Antibody replacements against the UPF0102 protein of Haemophilus influenzae

The surface covered by the binder ran from one face of a helix, across a neighbouring loop and strand, to the C-terminal tail of the target, UPF0102 protein CGSHiGG_01960 from Haemophilus influenzae. The binder was an antibody Fv. Its structures were predicted, and every binding outcome was computed from those models rather than measured.

Target sequence: MFSLKRQQGASFEHQARLFLESKGLTFIAANQNFKCGELDLIMNDKETIVFVEVRQRSHSAYGSAIESVDWRKQQKWLDAANLWLAKQNMSLEDANCRFDLIAFGKTPQDIQWIPNFLD

Starting binder: VH: EVQLVESGGGLVQPGGSLRLSCAASGFTYRSRISHWVRQAPGKGLEWVGAINMRRGITNYADSVKGRFTISADTSKNTAYLQMNSLRAEDTAVYYCARPVSRRYINVLGYWGQGTLVTVSS VL: DIQMTQSPSSLSASVGDRVTITCRASQVISSYLAWYQQKPGKAPKLLIYAASSLQSGVPSRFSGSGSGTDFTLTISSLQPEDFATYYCQQWDDKPLTFGQGTKVEIK

Computed backbone of the complex, before any changes:
């Protein structure tokens, strides 16, 4: 039994990667899972590690849907990033990294990229 | 050295308004989340709300929604608490607070000295 | 809202005593709990974060333990500067909520 939501999520994550590569970022990893949380997409922007959260907006006009990660999801995102960085012998406190949000509308062409979403 | 300095407290009548300021300096981490916490005389701590100063996203406790507005001026590294329609139960010392680290944005590692707001006829 | 209940509300102790303060959450909050110390007329001071992590500059006589719903702050050998009110705080979900406080007084 296949989940349409899971298939759509994987498609948008791939489209987010392609979009960011078109902007000059390079791919590091995807779908990194930990007990505390998961990382959808990890990219490199020159010397900066970019943790990317990928979402589909329920429906939005420009500016109306800062698709907010709620506080529990934000904390899980930060914890997962710190664990991933620890495997690279780094931490959130000393790493050159940022957190970006990519939100899709109905199609992959309806995309909103919010750099430095948490900072 | 990290410093948070609140100002703007004072005596105000019920239904009145006050604006508090929280000027911050000395922070080395990138997070720009600013919290407001209050403490009524002889009582415990109550979270009022927070702002992501870079994004302008705010959150409020139910007790103040619709009456209080948190804003920021990032060029001055200053957060503001606009308090309207004040009630006697809003009487408290108001603290601003900042996260202990980039990882723990809701753990309040840095606190100002507090500013007293008294709402009385 | 997540309710935080501290116990006891107050206690009397002597210098050198071992002091234990408990905090219970109304729902599972994993380890998303912090402890603060507050002296009269002063702002709160962070002691412990993430249930058991000691904040920089806090003496090692302070320790925290617990997870889920039940948490403990321990002062292994009470010092004169430790007479204060202690608060727990959860940060699992908004709004942030604090316990009602535990006042530690000289015996």
């Amino acid at each position: 039994m296949f989940s349409l939501k899971r298939q759509q999520g994987a498609s948008f994550e791939h489209q987010a990667r392609l979009f960011l590569e078109s902007k000059g970022l390079t791919f590091i990893a995807a779908n990194q899972n930990f007990k505390c949380g998961e990382l959808d997409l990890i990219m490199n922007d020159k010397e900066t590690i970019v943790f990317v959260e990928v979402r589909q907006r329920s429906h939005s006009a420009y500016g109306s849907a800062i698709e907010s990660v709620d506080w529990r999801k934000q904390q899980k995102w930060l914890d997962a990033a710190n664990l991933w960085l620890a495997k690279q012998n780094m931490s959130l406190e000393d790493a050159n990294c940022r957190f970006d949000l990519i939100a899709f509308g109905k199609t992959p062409q309806d995309i909103q990229w919010i750099p430095n979403f948490l900072d | 050295e990290v410093q948070l300095v609140e100002s703007g407290g004072g005596l105000v009548q019920p239904g009145g308004s006050l604006r508090l300021s929280c000027a911050a300096s000395g922070f080395t981490y990138r997070s720009r989340i600013s919290h407001w916490v209050r403490q009524a005389p002889g009582k415990g701590l109550e979270w009022v709300g927070a702002i992501n100063m870079r994004r302008g996203i705010t959150n409020y406790a139910d007790s103040v929604k619709g009456r209080f507005t948190i804003s920021a001026d990032t060029s001055k590294n200053t957060a503001y608490l606009q308090m309207n329609s004040l009630r006697a139960e809003d009487t408290a010392v108001y603290y601003c607070a900042r996260p202990v680290s980039r990882r723990y944005i809701n753990v309040l590692g840095y606190w100002g000295q507090g500013t007293l707001v008294t709402v009385s006829s | 809202d997540i309710q935080m209940t501290q116990s006891p509300s107050s206690l009397s102790a002597s210098v050198g005593d071992r002091v234990t303060i408990t905090c219970r959450a109304s729902q599972v909050i994993s380890s998303y709990l912090a402890w603060y110390q507050q002296k009269p007329g002063k702002a709160p001071k962070l002691l412990i974060y993430a249930a058991s992590s000691l904040q920089s500059g806090v003496p090692s006589r302070f320790s925290g333990s617990g997870s889920g719903t039940d948490f403990t702050l321990t002062i292994s050998s009470l010092q004169p500067e430790d007479f204060a009110t202690y608060y727990c705080q959860q940060w699992d979900d908004k709004p942030l909520t604090f316990g009602q406080g535990t006042k530690v007084e000289i015996k």

The prefixes H: and L: mark the binder's heavy and light chains, while target residues have no prefix. Numbering runs sequentially along each chain, without an antibody numbering scheme. Each mutant was made from and compared with the template, meaning the best design up to that point.

Mutant 1. H:R102N in CDR-H3 was combined with L:S30A in CDR-L1. The arginine had hydrogen-bonded to the backbone of L92 and C97 and formed a salt bridge with D119, while the serine had no steady contact. With these replacements, the binder was predicted to hold the target far less firmly, and the template stayed. The mutant could not be placed reliably on the target. Asparagine is short and uncharged, so it probably could not span the same partners, although neither replacement was tested alone.

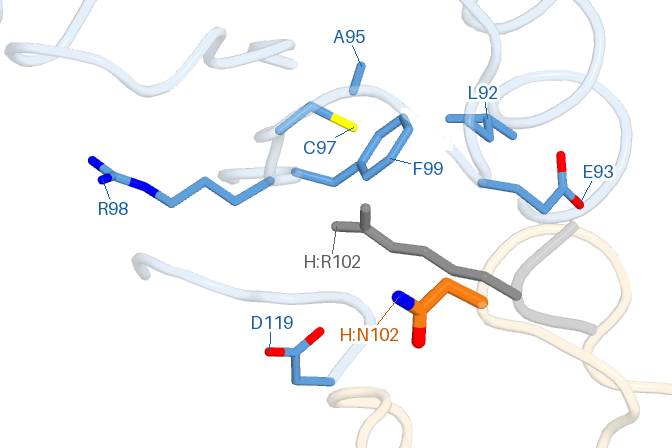
H:R102N near L92, C97 and D119, with the old side chain in gray, the new one in orange and target residues in blue. The close-ups each come from a single predicted structure, whose polar contacts are dashed; the text counts only contacts that most of the models share.

Mutant 2. H:N106F changed a CDR-H3 asparagine that rested against W71. The replacement had essentially no effect on predicted binding and was not kept. Phenylalanine also lay against W71, but apparently an aromatic ring offered no advantage from this position.

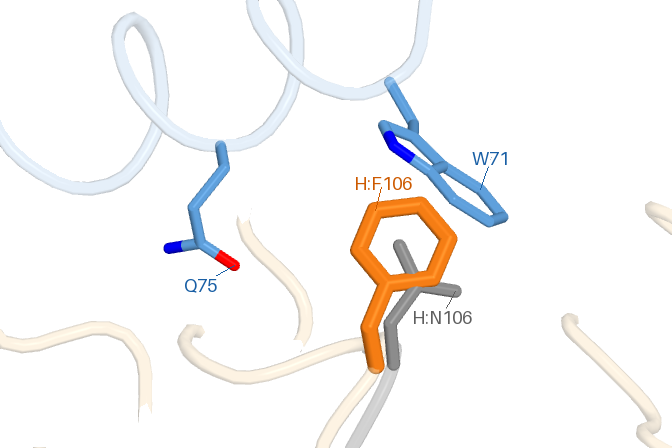
H:N106F with target residues W71 and Q75.

Mutant 3. H:R54L and H:R55V replaced adjacent arginines in CDR-H2. H:R54 had hydrogen-bonded to the backbone of D119, and H:R55 had only grazed I66, I114, N116 and F117. The pair was annotated as affinity-neutral in the prediction, leaving the template unchanged. Leucine lay against N116 and D119 without the hydrogen bond, and valine met I114. New nonpolar contact may have offset the lost polar one.

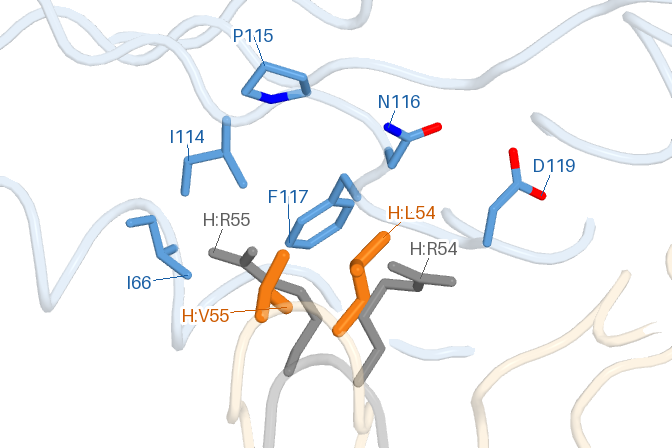
H:R54L and H:R55V with I114, N116, F117 and D119.

Mutant 4. H:R102M was paired with L:D93S in CDR-L3. The arginine had linked L92, C97 and D119, whereas the aspartate had only brushed W71. The modelled binder held the target less firmly, and both replacements were dropped. Methionine made just a glancing contact with L78, and serine remained marginal at W71. Methionine is long but lacks arginine's charge and hydrogen-bond donors. Together with mutant 1, this suggested a need for the guanidinium group, though both tests included a second replacement.

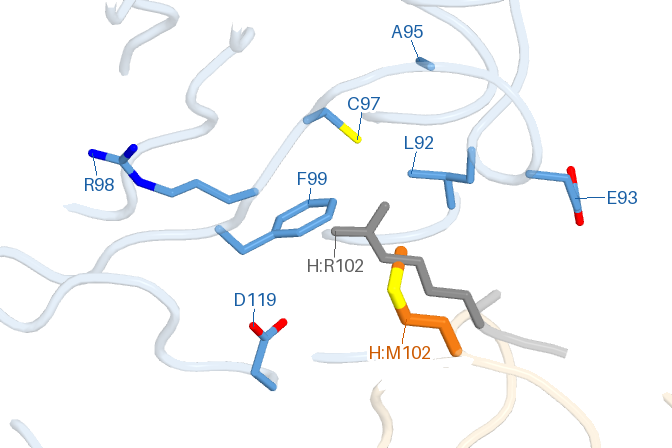
H:R102M with L92, E93, C97 and D119.

Mutant 5. L:Y32R replaced a CDR-L1 tyrosine that leaned on Q75. Predicted binding was about the same, so the tyrosine stayed. Arginine scarcely reached Q75, which implied that the ring's contact had contributed little.

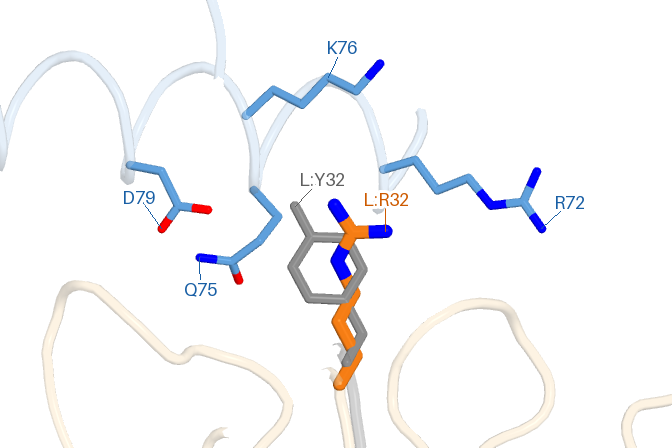
L:Y32R with R72, Q75, K76 and D79.

Mutant 6. L:S53T in CDR-L2 accompanied L:K94F in CDR-L3. The serine had no stable contact, and the lysine lay against W71. The computed annotation was affinity-enhancing, and this mutant became the template. Threonine remained out of contact, while phenylalanine met both W71 and R72. H:I33, H:A50 and H:I57 now closed around W71, as H:W47 and H:N106 lost contact with it. The likely explanation was a better nonpolar enclosure for the tryptophan, with one less positive charge near R72, but the two replacements were not separated.

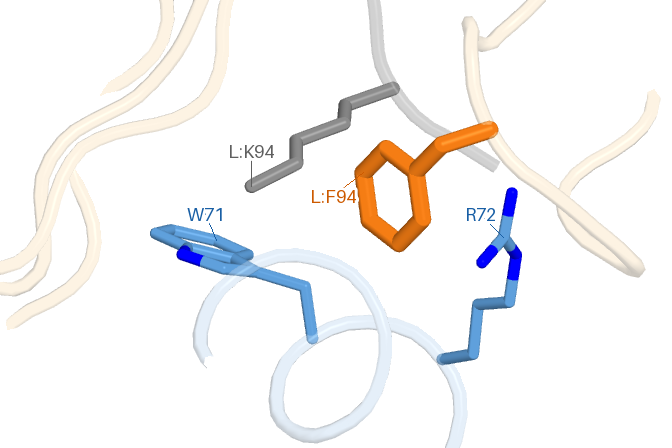
L:K94F with W71 and R72.

Mutant 7. H:N52D in CDR-H2 came with L:D92Y in CDR-L3. The asparagine had lightly touched W71, Q74, F117 and L118, and the aspartate had grazed K76. The binder was expected to hold the target far less firmly, and the template was retained. Both new residues made only faint contacts, and H:I57 came away from W71. Placing a carboxylate in the largely nonpolar surroundings of H:52 may have been costly, as may removing one near K76 and R72. The small contact changes did not account well for so large a loss.

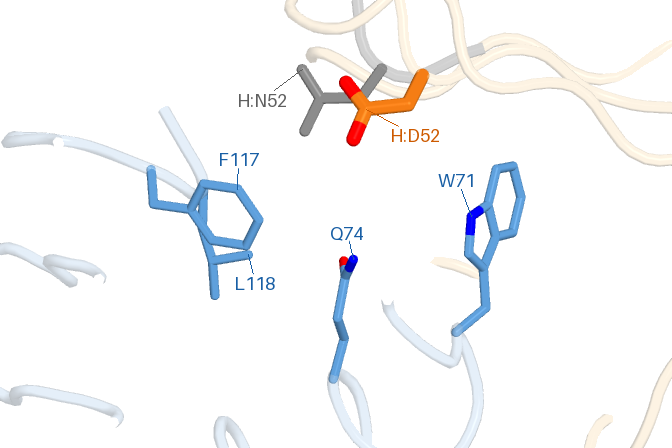
H:N52D with W71, Q74, F117 and L118.

Mutant 8. H:R55I replaced a CDR-H2 arginine that now rested on F117. It improved predicted binding and was carried forward. Isoleucine nestled among I66, V69, L101, I114 and F117, a hydrophobic patch that plausibly suited a branched aliphatic side chain better than a charged one. H:N52 also gained a hydrogen bond to Q74. The valine in mutant 3 had brought no net gain, but it was smaller, accompanied H:R54L and sat in an earlier template.

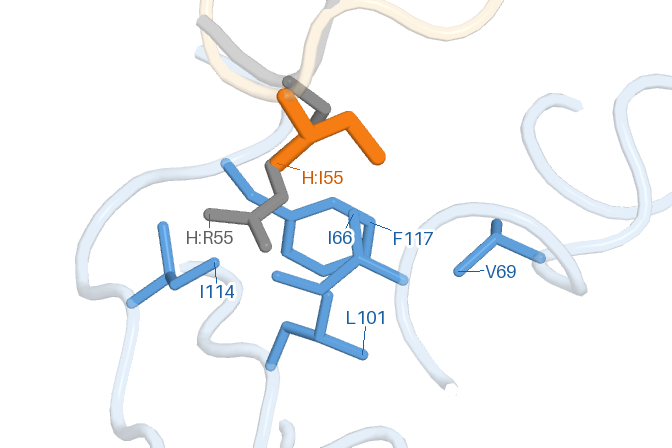
H:R55I with I66, V69, L101, I114 and F117, the old binder being laid onto the new pose.

Mutant 9. H:R30S in CDR-H1 was combined with L:F94S. The arginine by now only skimmed L118 and D119, while the phenylalanine lay against W71 and R72. The prediction classed the pair as affinity-reducing, and it was discarded. H:S30 remained marginal at D119, and L:S94 kept R72 but lost W71. Removing the ring from beside the tryptophan seemed the likelier cause.

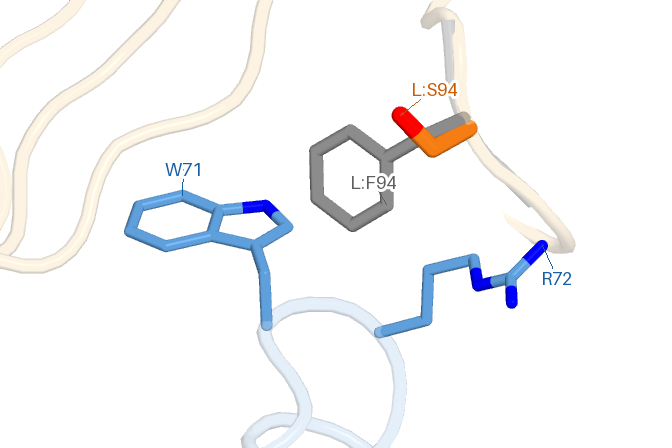
L:F94S with W71 and R72.

Mutant 10. H:R30N alone changed the arginine at the fringe of L118 and D119. The modelled binder held the target about as firmly, so the template stood. Asparagine made the same faint contacts. Arginine thus appeared dispensable here, which supported attributing the loss in mutant 9 to L:F94S, although serine at H:30 was never tested alone.

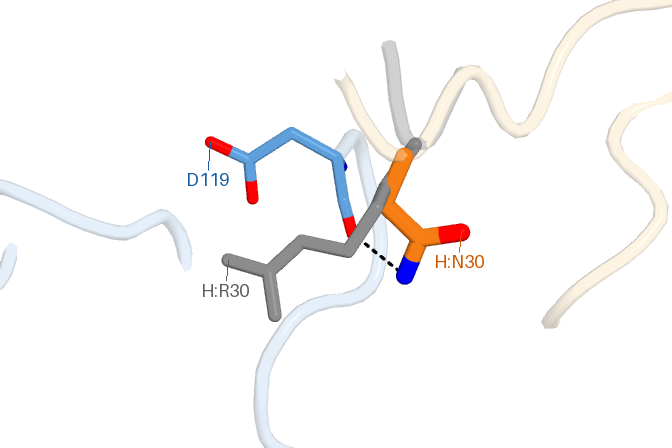
H:R30N with D119.

Mutant 11. H:R103F in CDR-H3 was paired with L:D93E. The arginine had formed a salt bridge with D79 and lain along N82 and L92, with its backbone hydrogen-bonded to Q75. The aspartate had barely reached R72. The pair greatly weakened predicted binding and was not kept. No dependable binding geometry emerged. A rigid ring unable to hydrogen-bond may have fitted poorly beside D79 and N82, though the conservative light-chain replacement could not be excluded.

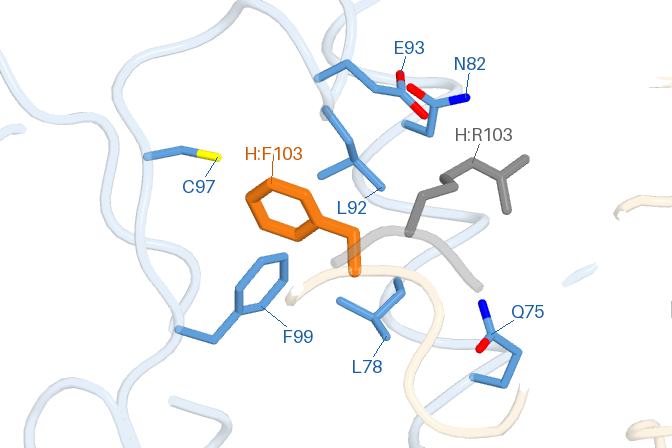
H:R103F with Q75, L78, N82 and L92.

Mutant 12. L:Y32D replaced the CDR-L1 tyrosine, which in this template hydrogen-bonded to D79. Its computed annotation was affinity-neutral, and the template was unchanged. Aspartate found no steady partner. Since this position had accepted either charge, it was probably peripheral.

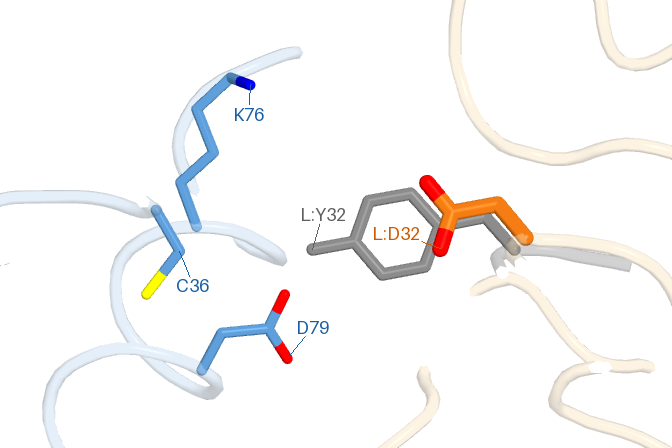
L:Y32D with C36, K76 and D79.

Mutant 13. H:I57T changed a CDR-H2 isoleucine lying against V69 and W71. The binder was predicted to hold the target just about as firmly, and isoleucine stayed. Threonine only brushed I66, E67 and W71, but L:D92 gained a salt bridge with R72 and L:Y32 met K76. These light-chain contacts may have compensated for the lost hydrophobic packing.

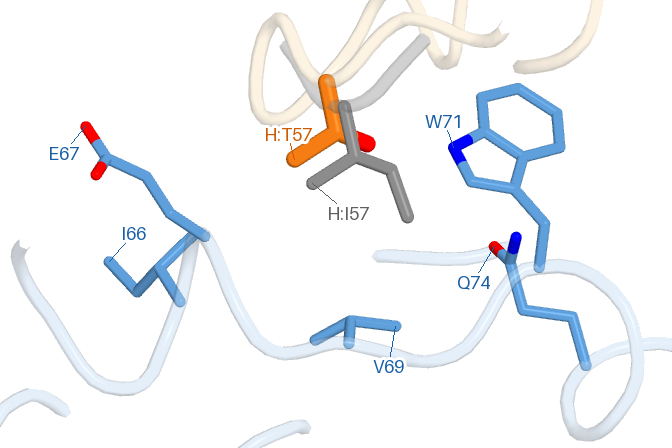
H:I57T with I66, E67, V69 and W71.

Mutant 14. H:R32W in CDR-H1 was combined with H:I51A in CDR-H2. The arginine had covered F117, L118 and D119 and hydrogen-bonded to the backbone of N116 and D119, while the isoleucine had grazed W71. The pair left modelled binding about level and was not adopted. Tryptophan reproduced the arginine's contacts, and alanine stayed marginal, although H:I55 slipped from V69 and L101. A positive charge at H:32 therefore seemed unnecessary.

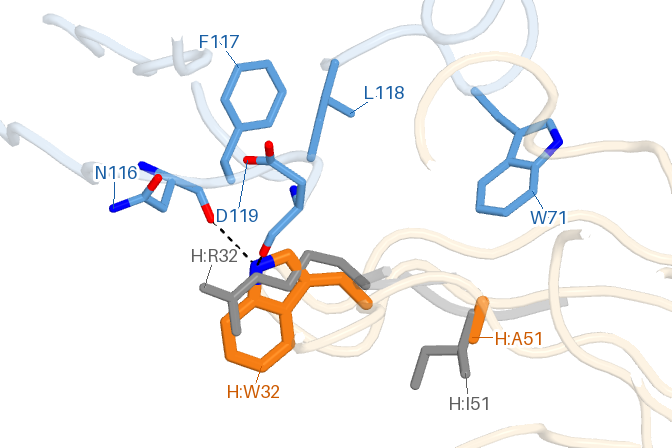
H:R32W and H:I51A with W71, N116, F117, L118 and D119.

Mutant 15. L:F94Y added a hydroxyl to the ring that contacted W71 and R72. It was affinity-neutral by prediction, so phenylalanine remained. Tyrosine kept both contacts and added a hydrogen bond to W71. The shared aromatic ring presumably mattered more, since a new hydrogen bond often only replaces one made with water.

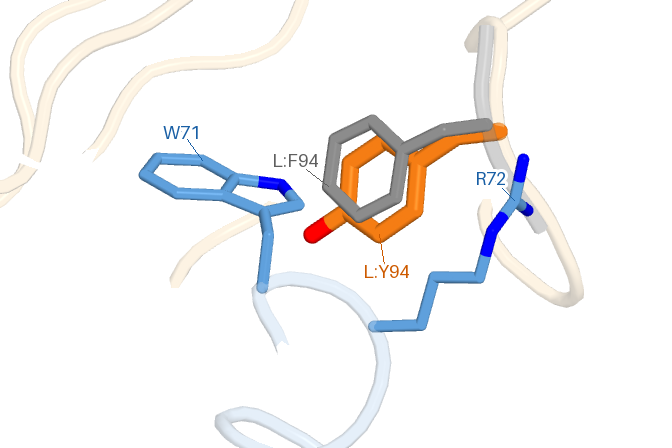
L:F94Y with W71 and R72.

Mutant 16. H:R32P replaced the CDR-H1 arginine that lay along the target's tail and hydrogen-bonded to the backbone of N116 and D119. With proline, the binder was predicted to hold the target more firmly, and this became the template. Proline rested on L118 and D119 without either hydrogen bond, and no contacts were gained elsewhere. The contacts thus did not explain the improvement. Proline may have stiffened the loop in a suitable shape, which neither arginine nor tryptophan would do.

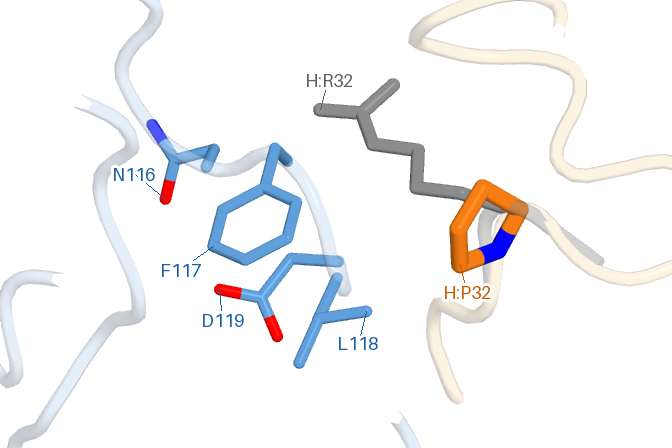
H:R32P with N116, F117, L118 and D119.

Mutant 17. H:R103Q changed the CDR-H3 arginine that paired with D79 and lay against N82 and L92. It had no appreciable effect on computed binding, and arginine was retained. Glutamine preserved the packing and the backbone bond to Q75, and it hydrogen-bonded to D79 and N82 in place of the salt bridge. H:R30 also gained a salt bridge with D119. Read beside mutant 11, this suggested that a flexible polar side chain mattered more here than charge.

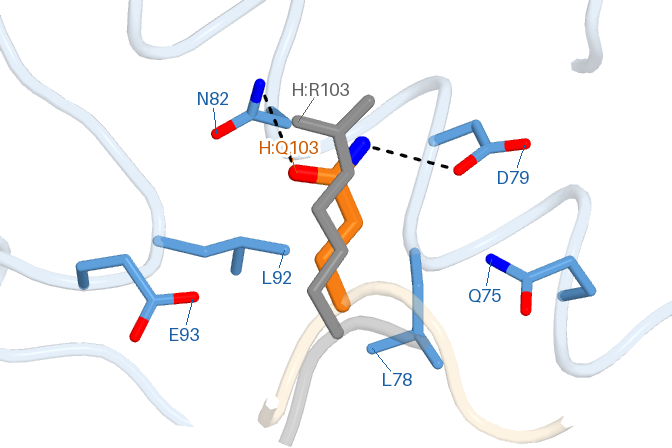
H:R103Q with Q75, D79, N82 and L92.

The best design overall was mutant 16, which carried L:S53T, L:K94F, H:R55I and H:R32P. It was predicted to bind far better than the starting antibody, and its interface was modelled with confidence.

Final binder: VH: EVQLVESGGGLVQPGGSLRLSCAASGFTYRSPISHWVRQAPGKGLEWVGAINMRIGITNYADSVKGRFTISADTSKNTAYLQMNSLRAEDTAVYYCARPVSRRYINVLGYWGQGTLVTVSS VL: DIQMTQSPSSLSASVGDRVTITCRASQVISSYLAWYQQKPGKAPKLLIYAASTLQSGVPSRFSGSGSGTDFTLTISSLQPEDFATYYCQQWDDFPLTFGQGTKVEIK

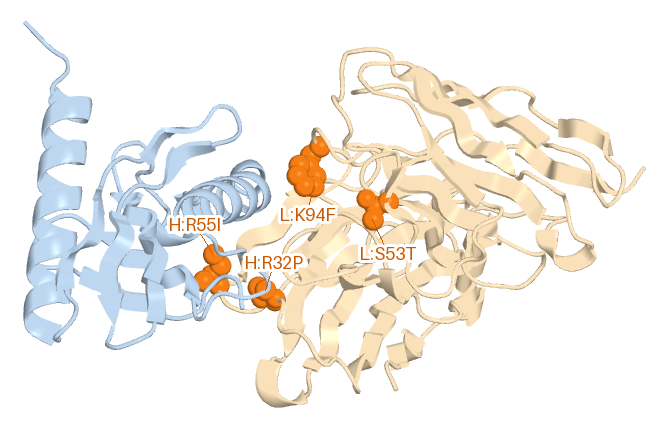
The whole final complex, with the target in pale blue, the binder in pale orange and side chains that differ from the start as orange spheres.

The predictions favored nonpolar cover at two places on this target. W71 suited an aromatic ring at L:94, either phenylalanine or tyrosine, with H:I33, H:A50 and H:I57 around it. The patch formed by I66, V69, I114 and F117 suited isoleucine at H:55. Beside L118 and D119, proline was preferred at H:32, for reasons that remained uncertain.

At the polar sites, the predictions favored arginine at H:102, bridging the C97 backbone and D119, and a long hydrogen-bond donor at H:103, either arginine or glutamine, facing D79 and N82. Asparagine at H:52 supplied hydrogen bonds to Q74 and the F117 backbone. H:30, H:57, H:106 and L:32 tolerated the single replacements tried.

The predictions argued against asparagine or methionine at H:102, phenylalanine at H:103, serine at L:94, and H:N52D together with L:D92Y. All of these were tested in double mutants, so the evidence against each replacement individually remained indirect.